# Side-chain swaps in a minibinder against a SnoaL-like domain

A tyrosine on a loop of the target, a SnoaL-like domain-containing protein from Actinomycetota, lay between the tip and the helices of a 64-residue minibinder. Other aromatic residues surrounded it, with glutamates farther out. All structures and changes in binding described here came from computation, and none was checked by experiment.

Target sequence: MTSPTSATELHTTVETYWSSAESRDWTGFAATLAEDVVYDLPQTRERIRGKEAYVRFNKEYPGDWHLRIQRIVADSDQAVTWIHFTVGLEEMYAVTFFTADEEGRITAITDFWPEAYEPPAGREHLVERY

Starting binder: MMSFRQYFRRIQRLMRRYLEKNGGDNSPELRELLRLFEQFVDYARKHGLPIDEEEVRRLLEEFR

Structure prediction before any mutation:
């Protein structure tokens, strides 16, 4: 019932999605998306519907930002990525969930941008910093 | 991409912290941070996103 080729295809599609954004290749970025893609930001309860609107959101995002893929985990129709993202003096991570259709195009994206914070006092003997 | 509101708040915190530590201006680091802040303000105005215009004005005046 599983298709290893489909999982490999989605892994490649998601890799192309992120690498296209990093290189500002908005044509390549758009090619990974379904026309009716939906993008959700649950932390703010914001949603973007449609490929054109979503491409514009990313293209117009301000700052000299850069990203690096830390990890991709993909199945035939779902994937999750972990990226490192920088802009100016800010350094952050995102965890992003993807759903793809049978043609391998991304139809849904759910995006999380956790805030960095200083560790609480009292556990220095249990952890190391990196 | 992170929410513009969430990111804007982070940039504001960085500007305040930098001003408090250095008391001023003219470092390339501070000028870059100011440029990024202004880009976000411009974006927010263009797209009708809520910003505290009085707080923006106060922060920008501290670079003068």

That tyrosine was the target's Tyr61. The binder met it with an N-terminal loop and two helices, and each mutant was made from, and compared with, the best design so far.

## Tyr7→Met

Swapping Tyr7→Met in the binder's first helix increased predicted affinity. The tyrosine had rested against target Tyr61, Val87, Glu90 and Met92. Methionine kept only Val87 and Met92, but binder Met1 and Arg5 gained hydrogen bonds to the target backbone. A flexible hydrophobic chain may have let the binder settle better than a rigid ring did. The swap was kept.

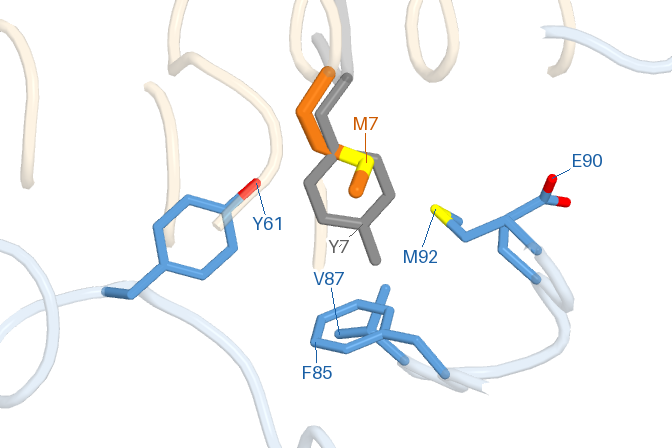
Tyr7→Met near target Tyr61, Val87 and Met92, with the old side chain in gray, the new one in orange and target residues in blue. Throughout, dashed lines are the polar contacts of just the one model drawn; the text goes by what most predictions agree on, which may be fewer bonds.

## Phe40→Ile

With Phe40→Ile in the second helix, the binder was far less likely to bind, by the model. Phenylalanine had lain against target Tyr61 and Pro62, both good partners for an aromatic face. The mutant could not be placed reliably, so its contacts were unknown, and it was discarded.

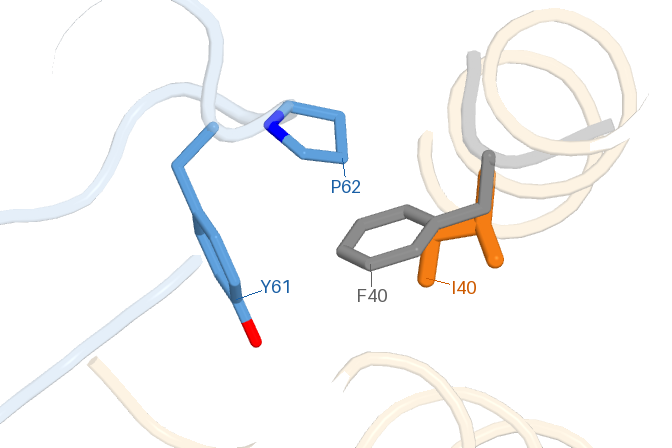
Phe40→Ile beside target Tyr61 and Pro62.

## Phe40→Val

Predicted affinity also fell sharply with Phe40→Val, and the position of the binder was again uncertain. Together, these mutants suggested that a short, branched side chain could not replace the ring against target Tyr61 and Pro62. Phe40 stayed.

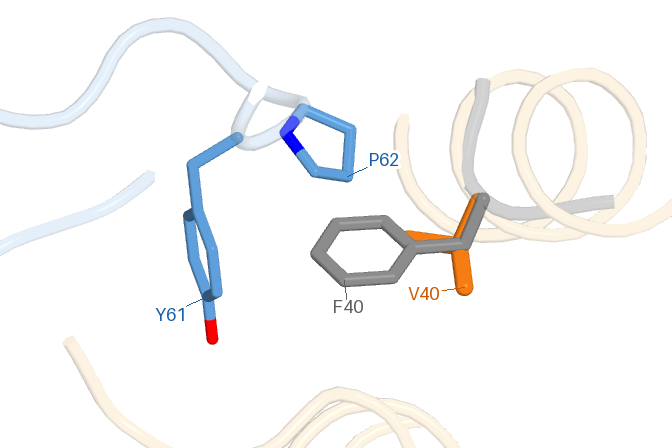
Phe40→Val with target Tyr61 and Pro62.

## Leu14→Gln

The first-helix swap Leu14→Gln raised predicted affinity. Leucine had pressed against target Glu90, whereas glutamine only grazed it. With no new contact to explain the gain, the benefit may have come from removing a greasy group beside a carboxylate. This became the best design so far.

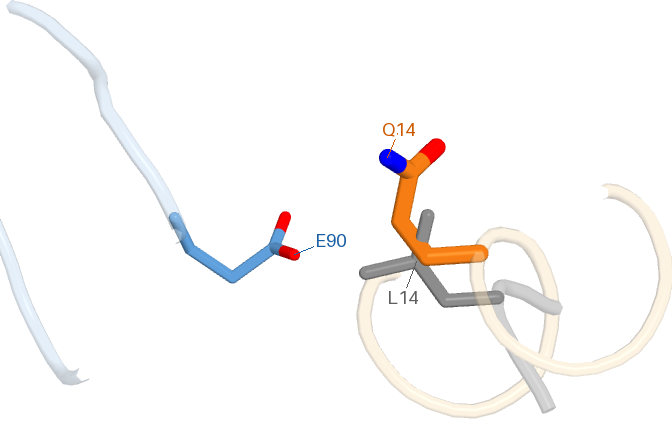
Leu14→Gln next to target Glu90.

## Leu36→Phe

Leu36→Phe, in the second helix, caused a large decrease in predicted affinity. The ring preserved leucine's contact with target Val87 and reached Gly63, while binder Arg5 lost its hydrogen bond to the backbone of target Thr44. The added bulk may have shifted the binder unfavorably, and leucine was retained.

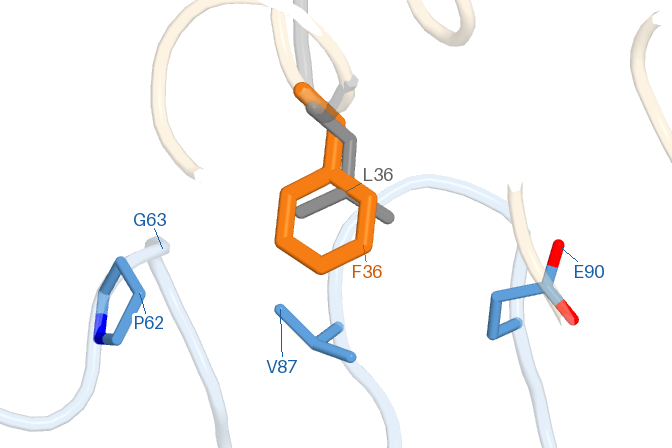
Leu36→Phe near target Gly63 and Val87.

## Leu36→Trp

The model judged Leu36→Trp much less likely to bind. It gave no dependable arrangement of the complex, but the result was consistent with limited room beside target Val87. This mutant was also set aside.

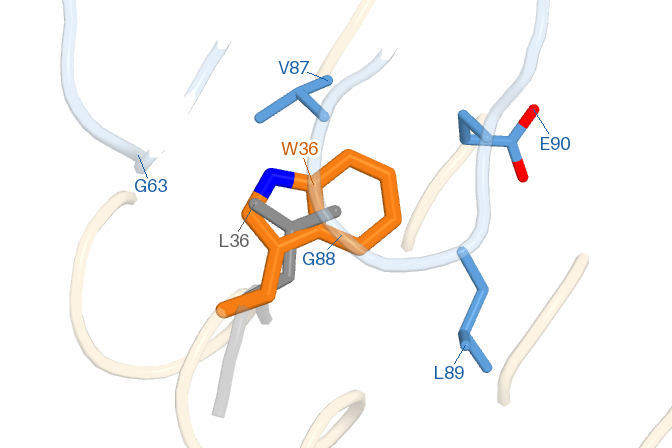
Leu36→Trp alongside target Gly63, Val87 and Leu89.

## Met1→Phe

At the binder's tip, Met1→Phe lowered predicted affinity. Methionine had nestled among target Phe57, Tyr61, Trp65 and Phe85. Phenylalanine kept these neighbors and added Asn58, but binder Ser3 and Arg5 lost hydrogen bonds to the target. The aromatic pocket perhaps accommodated a pliable chain more easily than another ring, and Met1 remained.

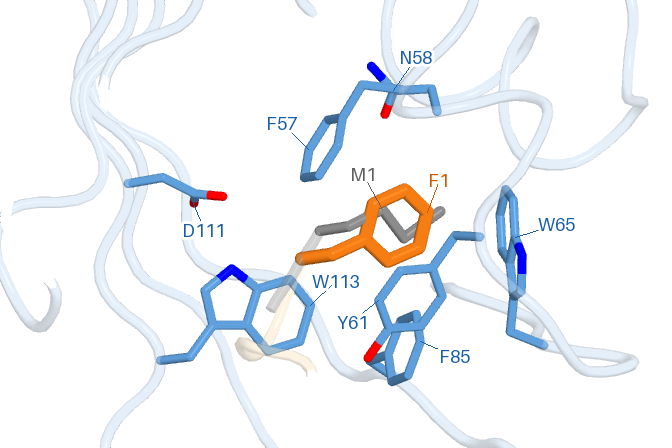
Met1→Phe among target Phe57, Asn58, Tyr61, Trp65 and Phe85.

## Arg13→Asn

Arg13→Asn made the binder less likely to bind, by the model. From the first helix, arginine had formed a salt bridge with target Glu115. The shorter, neutral asparagine made no lasting contact, which probably accounted for the decline. The swap was dropped.

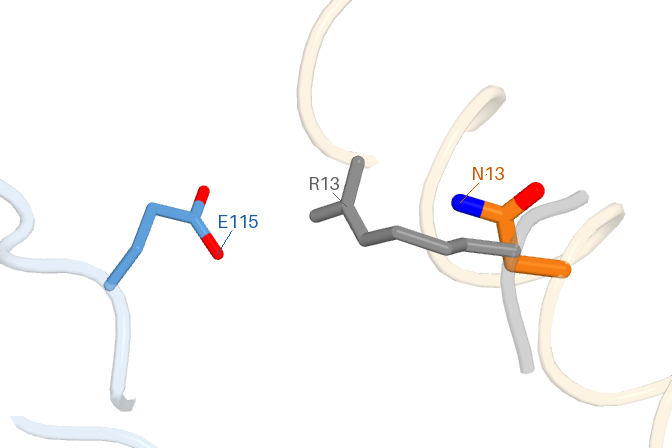
Arg13→Asn near target Glu115.

## Ser3→Gly

Predicted affinity was essentially unchanged by Ser3→Gly in the N-terminal loop. Serine had touched target Thr44 and hydrogen-bonded to Glu46, while glycine merely brushed Leu41, Glu46 and Tyr61. The hydrogen bond therefore seemed dispensable, although the best design so far kept its serine.

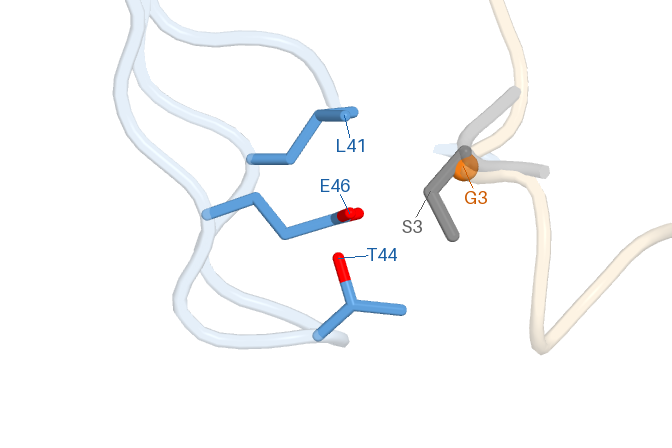
Ser3→Gly near target Leu41, Thr44 and Glu46.

## Met7→Val

Met7→Val reduced predicted affinity greatly. Methionine had reached target Val87 and Met92, but valine scarcely met Tyr61 and Val87. It was probably too short to fill the space that both tyrosine and methionine had spanned, and it was not adopted.

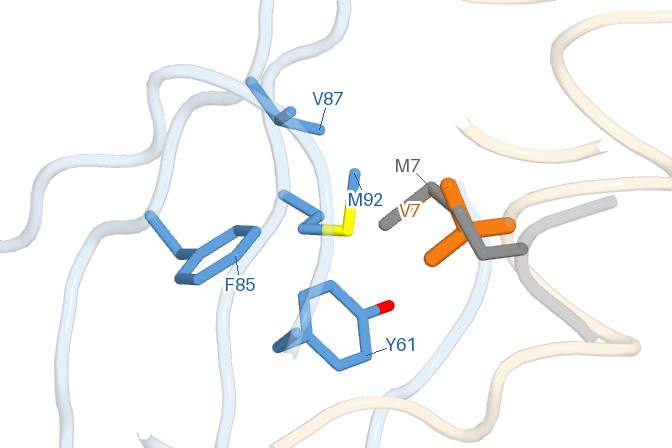
Met7→Val facing target Tyr61, Val87 and Met92.

## Arg10→Glu

Reversing a first-helix charge with Arg10→Glu left the binder far less likely to bind, by the model. Arginine had formed salt bridges with target Glu90 and Glu115 and a hydrogen bond to the Glu91 backbone. Glutamate lost these and brought a negative charge close to Glu90, while binder Gln6 and Arg13 lost their bonds to Glu115. Repulsion from this acidic patch was the likely cause, and Arg10 stayed.

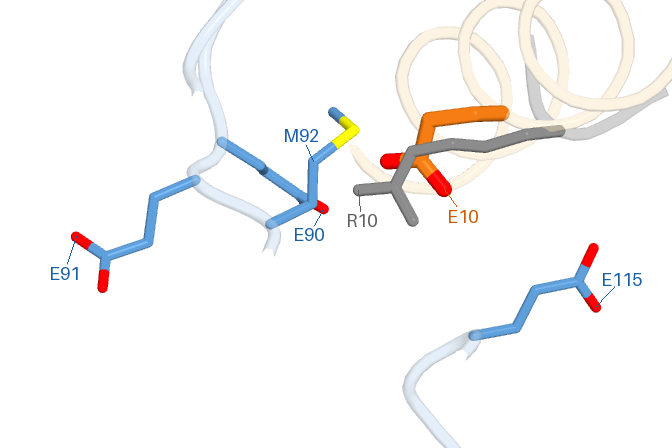
Arg10→Glu among target Glu90, Glu91, Met92 and Glu115.

## Met2→Pro

Predicted affinity increased with Met2→Pro. Proline preserved the backbone hydrogen bond to target Tyr61 and the contacts with Met92 and Trp113, and added packing against Tyr61 and Phe85. Its compact ring probably suited these aromatic faces and may have stiffened the binder's loop. The gain came despite lost bonds from binder Ser3, Arg5 and Arg13, so the Arg13 salt bridge was not essential in this setting. Pro2 was carried forward.

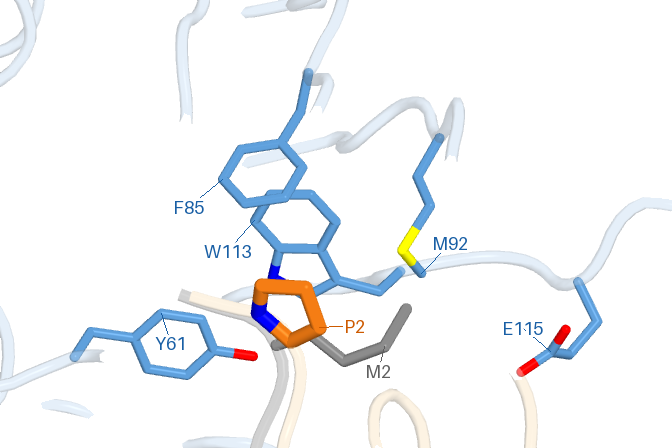
Met2→Pro among target Tyr61, Phe85, Met92 and Trp113.

## Gln6→Arg

Gln6→Arg, in the first helix, decreased predicted affinity. Glutamine had touched target Met92 and hydrogen-bonded to Glu115 and the Trp113 backbone. Arginine gave up Met92 but gained a salt bridge with Glu115 and a hydrogen bond to the Pro114 backbone. These contacts did not readily explain the decline, and glutamine was kept.

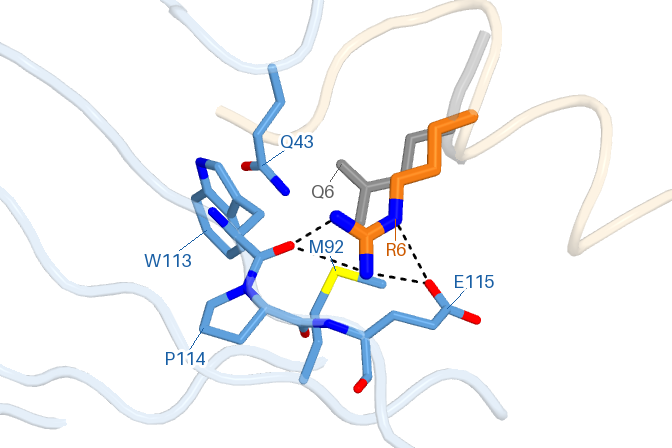
Gln6→Arg near target Met92, Trp113, Pro114 and Glu115.

## Met1→Pro, Met7→Ile and Pro28→Glu

The mutant combining Met1→Pro, Met7→Ile and Pro28→Glu was less likely to bind, by the model. Pro1 lost contact with target Trp65 and Phe85, along with the backbone hydrogen bond to Asp111. Ile7 kept methionine's contacts with target Val87 and Glu90, and binder position 28 had no steady partner before or after. A less well filled pocket was a plausible cause, but the effects could not be separated. None of the swaps was retained.

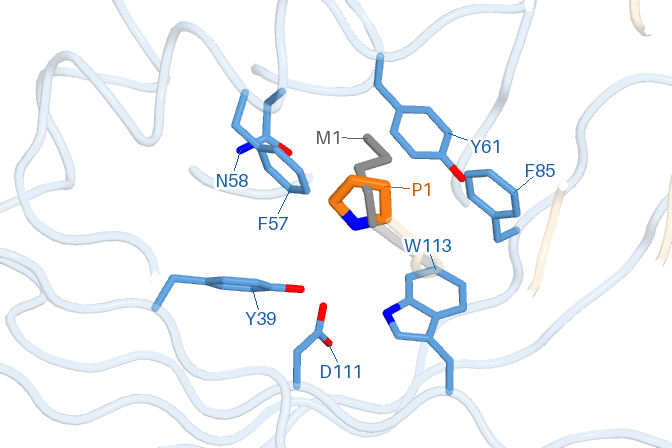
Met1→Pro near target Phe57, Tyr61, Phe85, Asp111 and Trp113.

## Met1→Trp

Predicted affinity went down with Met1→Trp. Tryptophan kept methionine's aromatic neighbors and added a hydrogen bond to target Asn58, but the backbone bond to Trp113 disappeared and binder Met7 lost contact with target Val87. As with phenylalanine, a ring in the pocket may have displaced other parts of the binder. Methionine again remained.

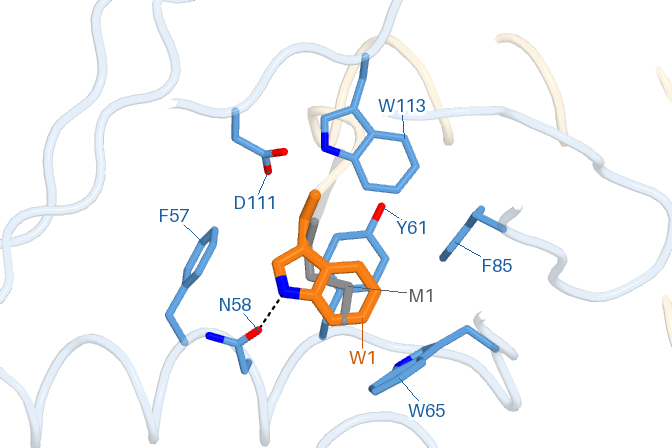
Met1→Trp among target Phe57, Asn58, Tyr61, Trp65 and Phe85.

## Gln14→Arg, Leu33→Met and Arg35→Lys

Made together, Gln14→Arg, Leu33→Met and Arg35→Lys increased predicted affinity. Where glutamine had only grazed target Glu90, Arg14 formed a salt bridge with it, and also lay against Leu89 and hydrogen-bonded to its backbone. In the binder's second helix, Met33 reached target Leu89, which the leucine had not steadily done, while position 35 still had no stable contact. Both charge pairing and added packing could have helped, but no swap was tested alone. All were carried forward.

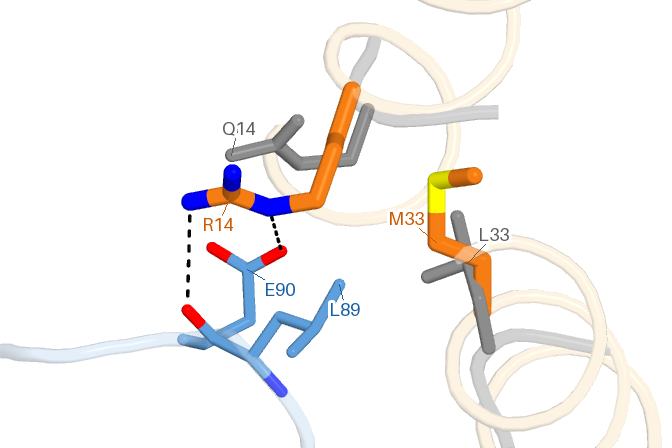
Gln14→Arg and Leu33→Met around target Leu89 and Glu90.

## Glu32→Gln

With Glu32→Gln, the binder was about as likely to bind as before, by the model. Both side chains rested against target Leu89, suggesting that charge mattered little at this second-helix position. Glu32 was left in place.

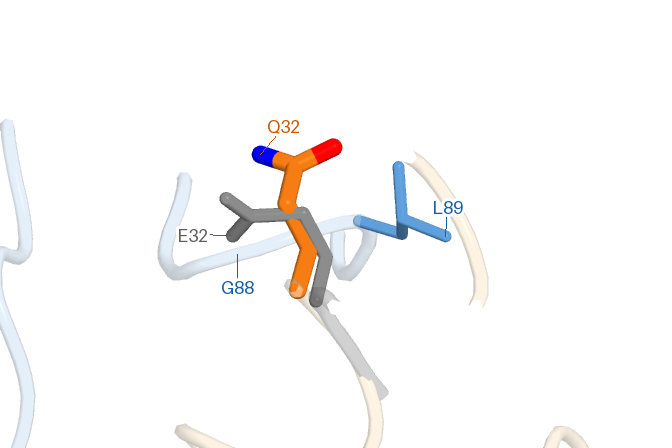
Glu32→Gln beside target Gly88 and Leu89.

## What the predictions favored

The best design overall carried Met2→Pro, Tyr7→Met, Leu14→Arg (by way of glutamine), Leu33→Met and Arg35→Lys. Its predicted affinity was far above that of the starting binder, and its interface was modelled with confidence.

Final binder: MPSFRQMFRRIQRRMRRYLEKNGGDNSPELREMLKLFEQFVDYARKHGLPIDEEEVRRLLEEFR

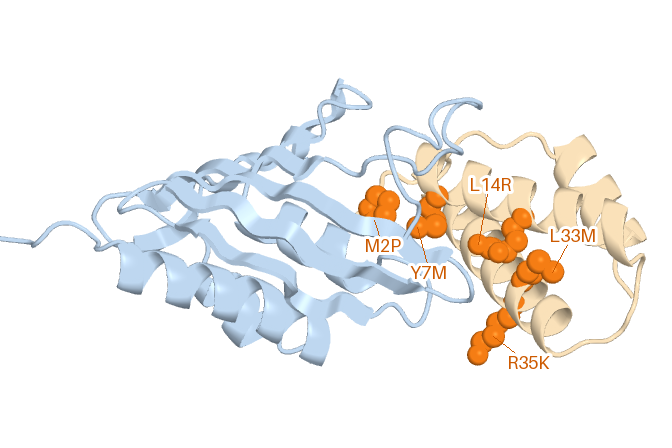
The whole final complex, with the target in pale blue, the binder in pale orange and the side chains that differ from the start as orange spheres.

At the target's aromatic pocket, the predictions favored a flexible methionine at binder position 1, with its backbone hydrogen-bonded to target Tyr39, Asp111 and Trp113, followed by a compact proline. Beside target Val87, they favored methionine at binder position 7 and leucine at 36. Target Tyr61 and Pro62 were best served by an aromatic ring at binder position 40.

Around target Glu90 and Glu115, the preferred binder residues were arginine at 10 and 13, glutamine at 6 and a polar side chain at 14. Arg14 and Met33, both against target Leu89, were supported only as part of a combined swap. Binder positions 3 and 32 tolerated the changes tried.

The predictions argued against aromatic rings at binder positions 1 and 36, valine at 7, short branched side chains at 40 and a negative charge at 10. Extra contacts alone were a poor guide, since larger side chains at 1, 6 and 36 all found new partners while lowering predicted affinity.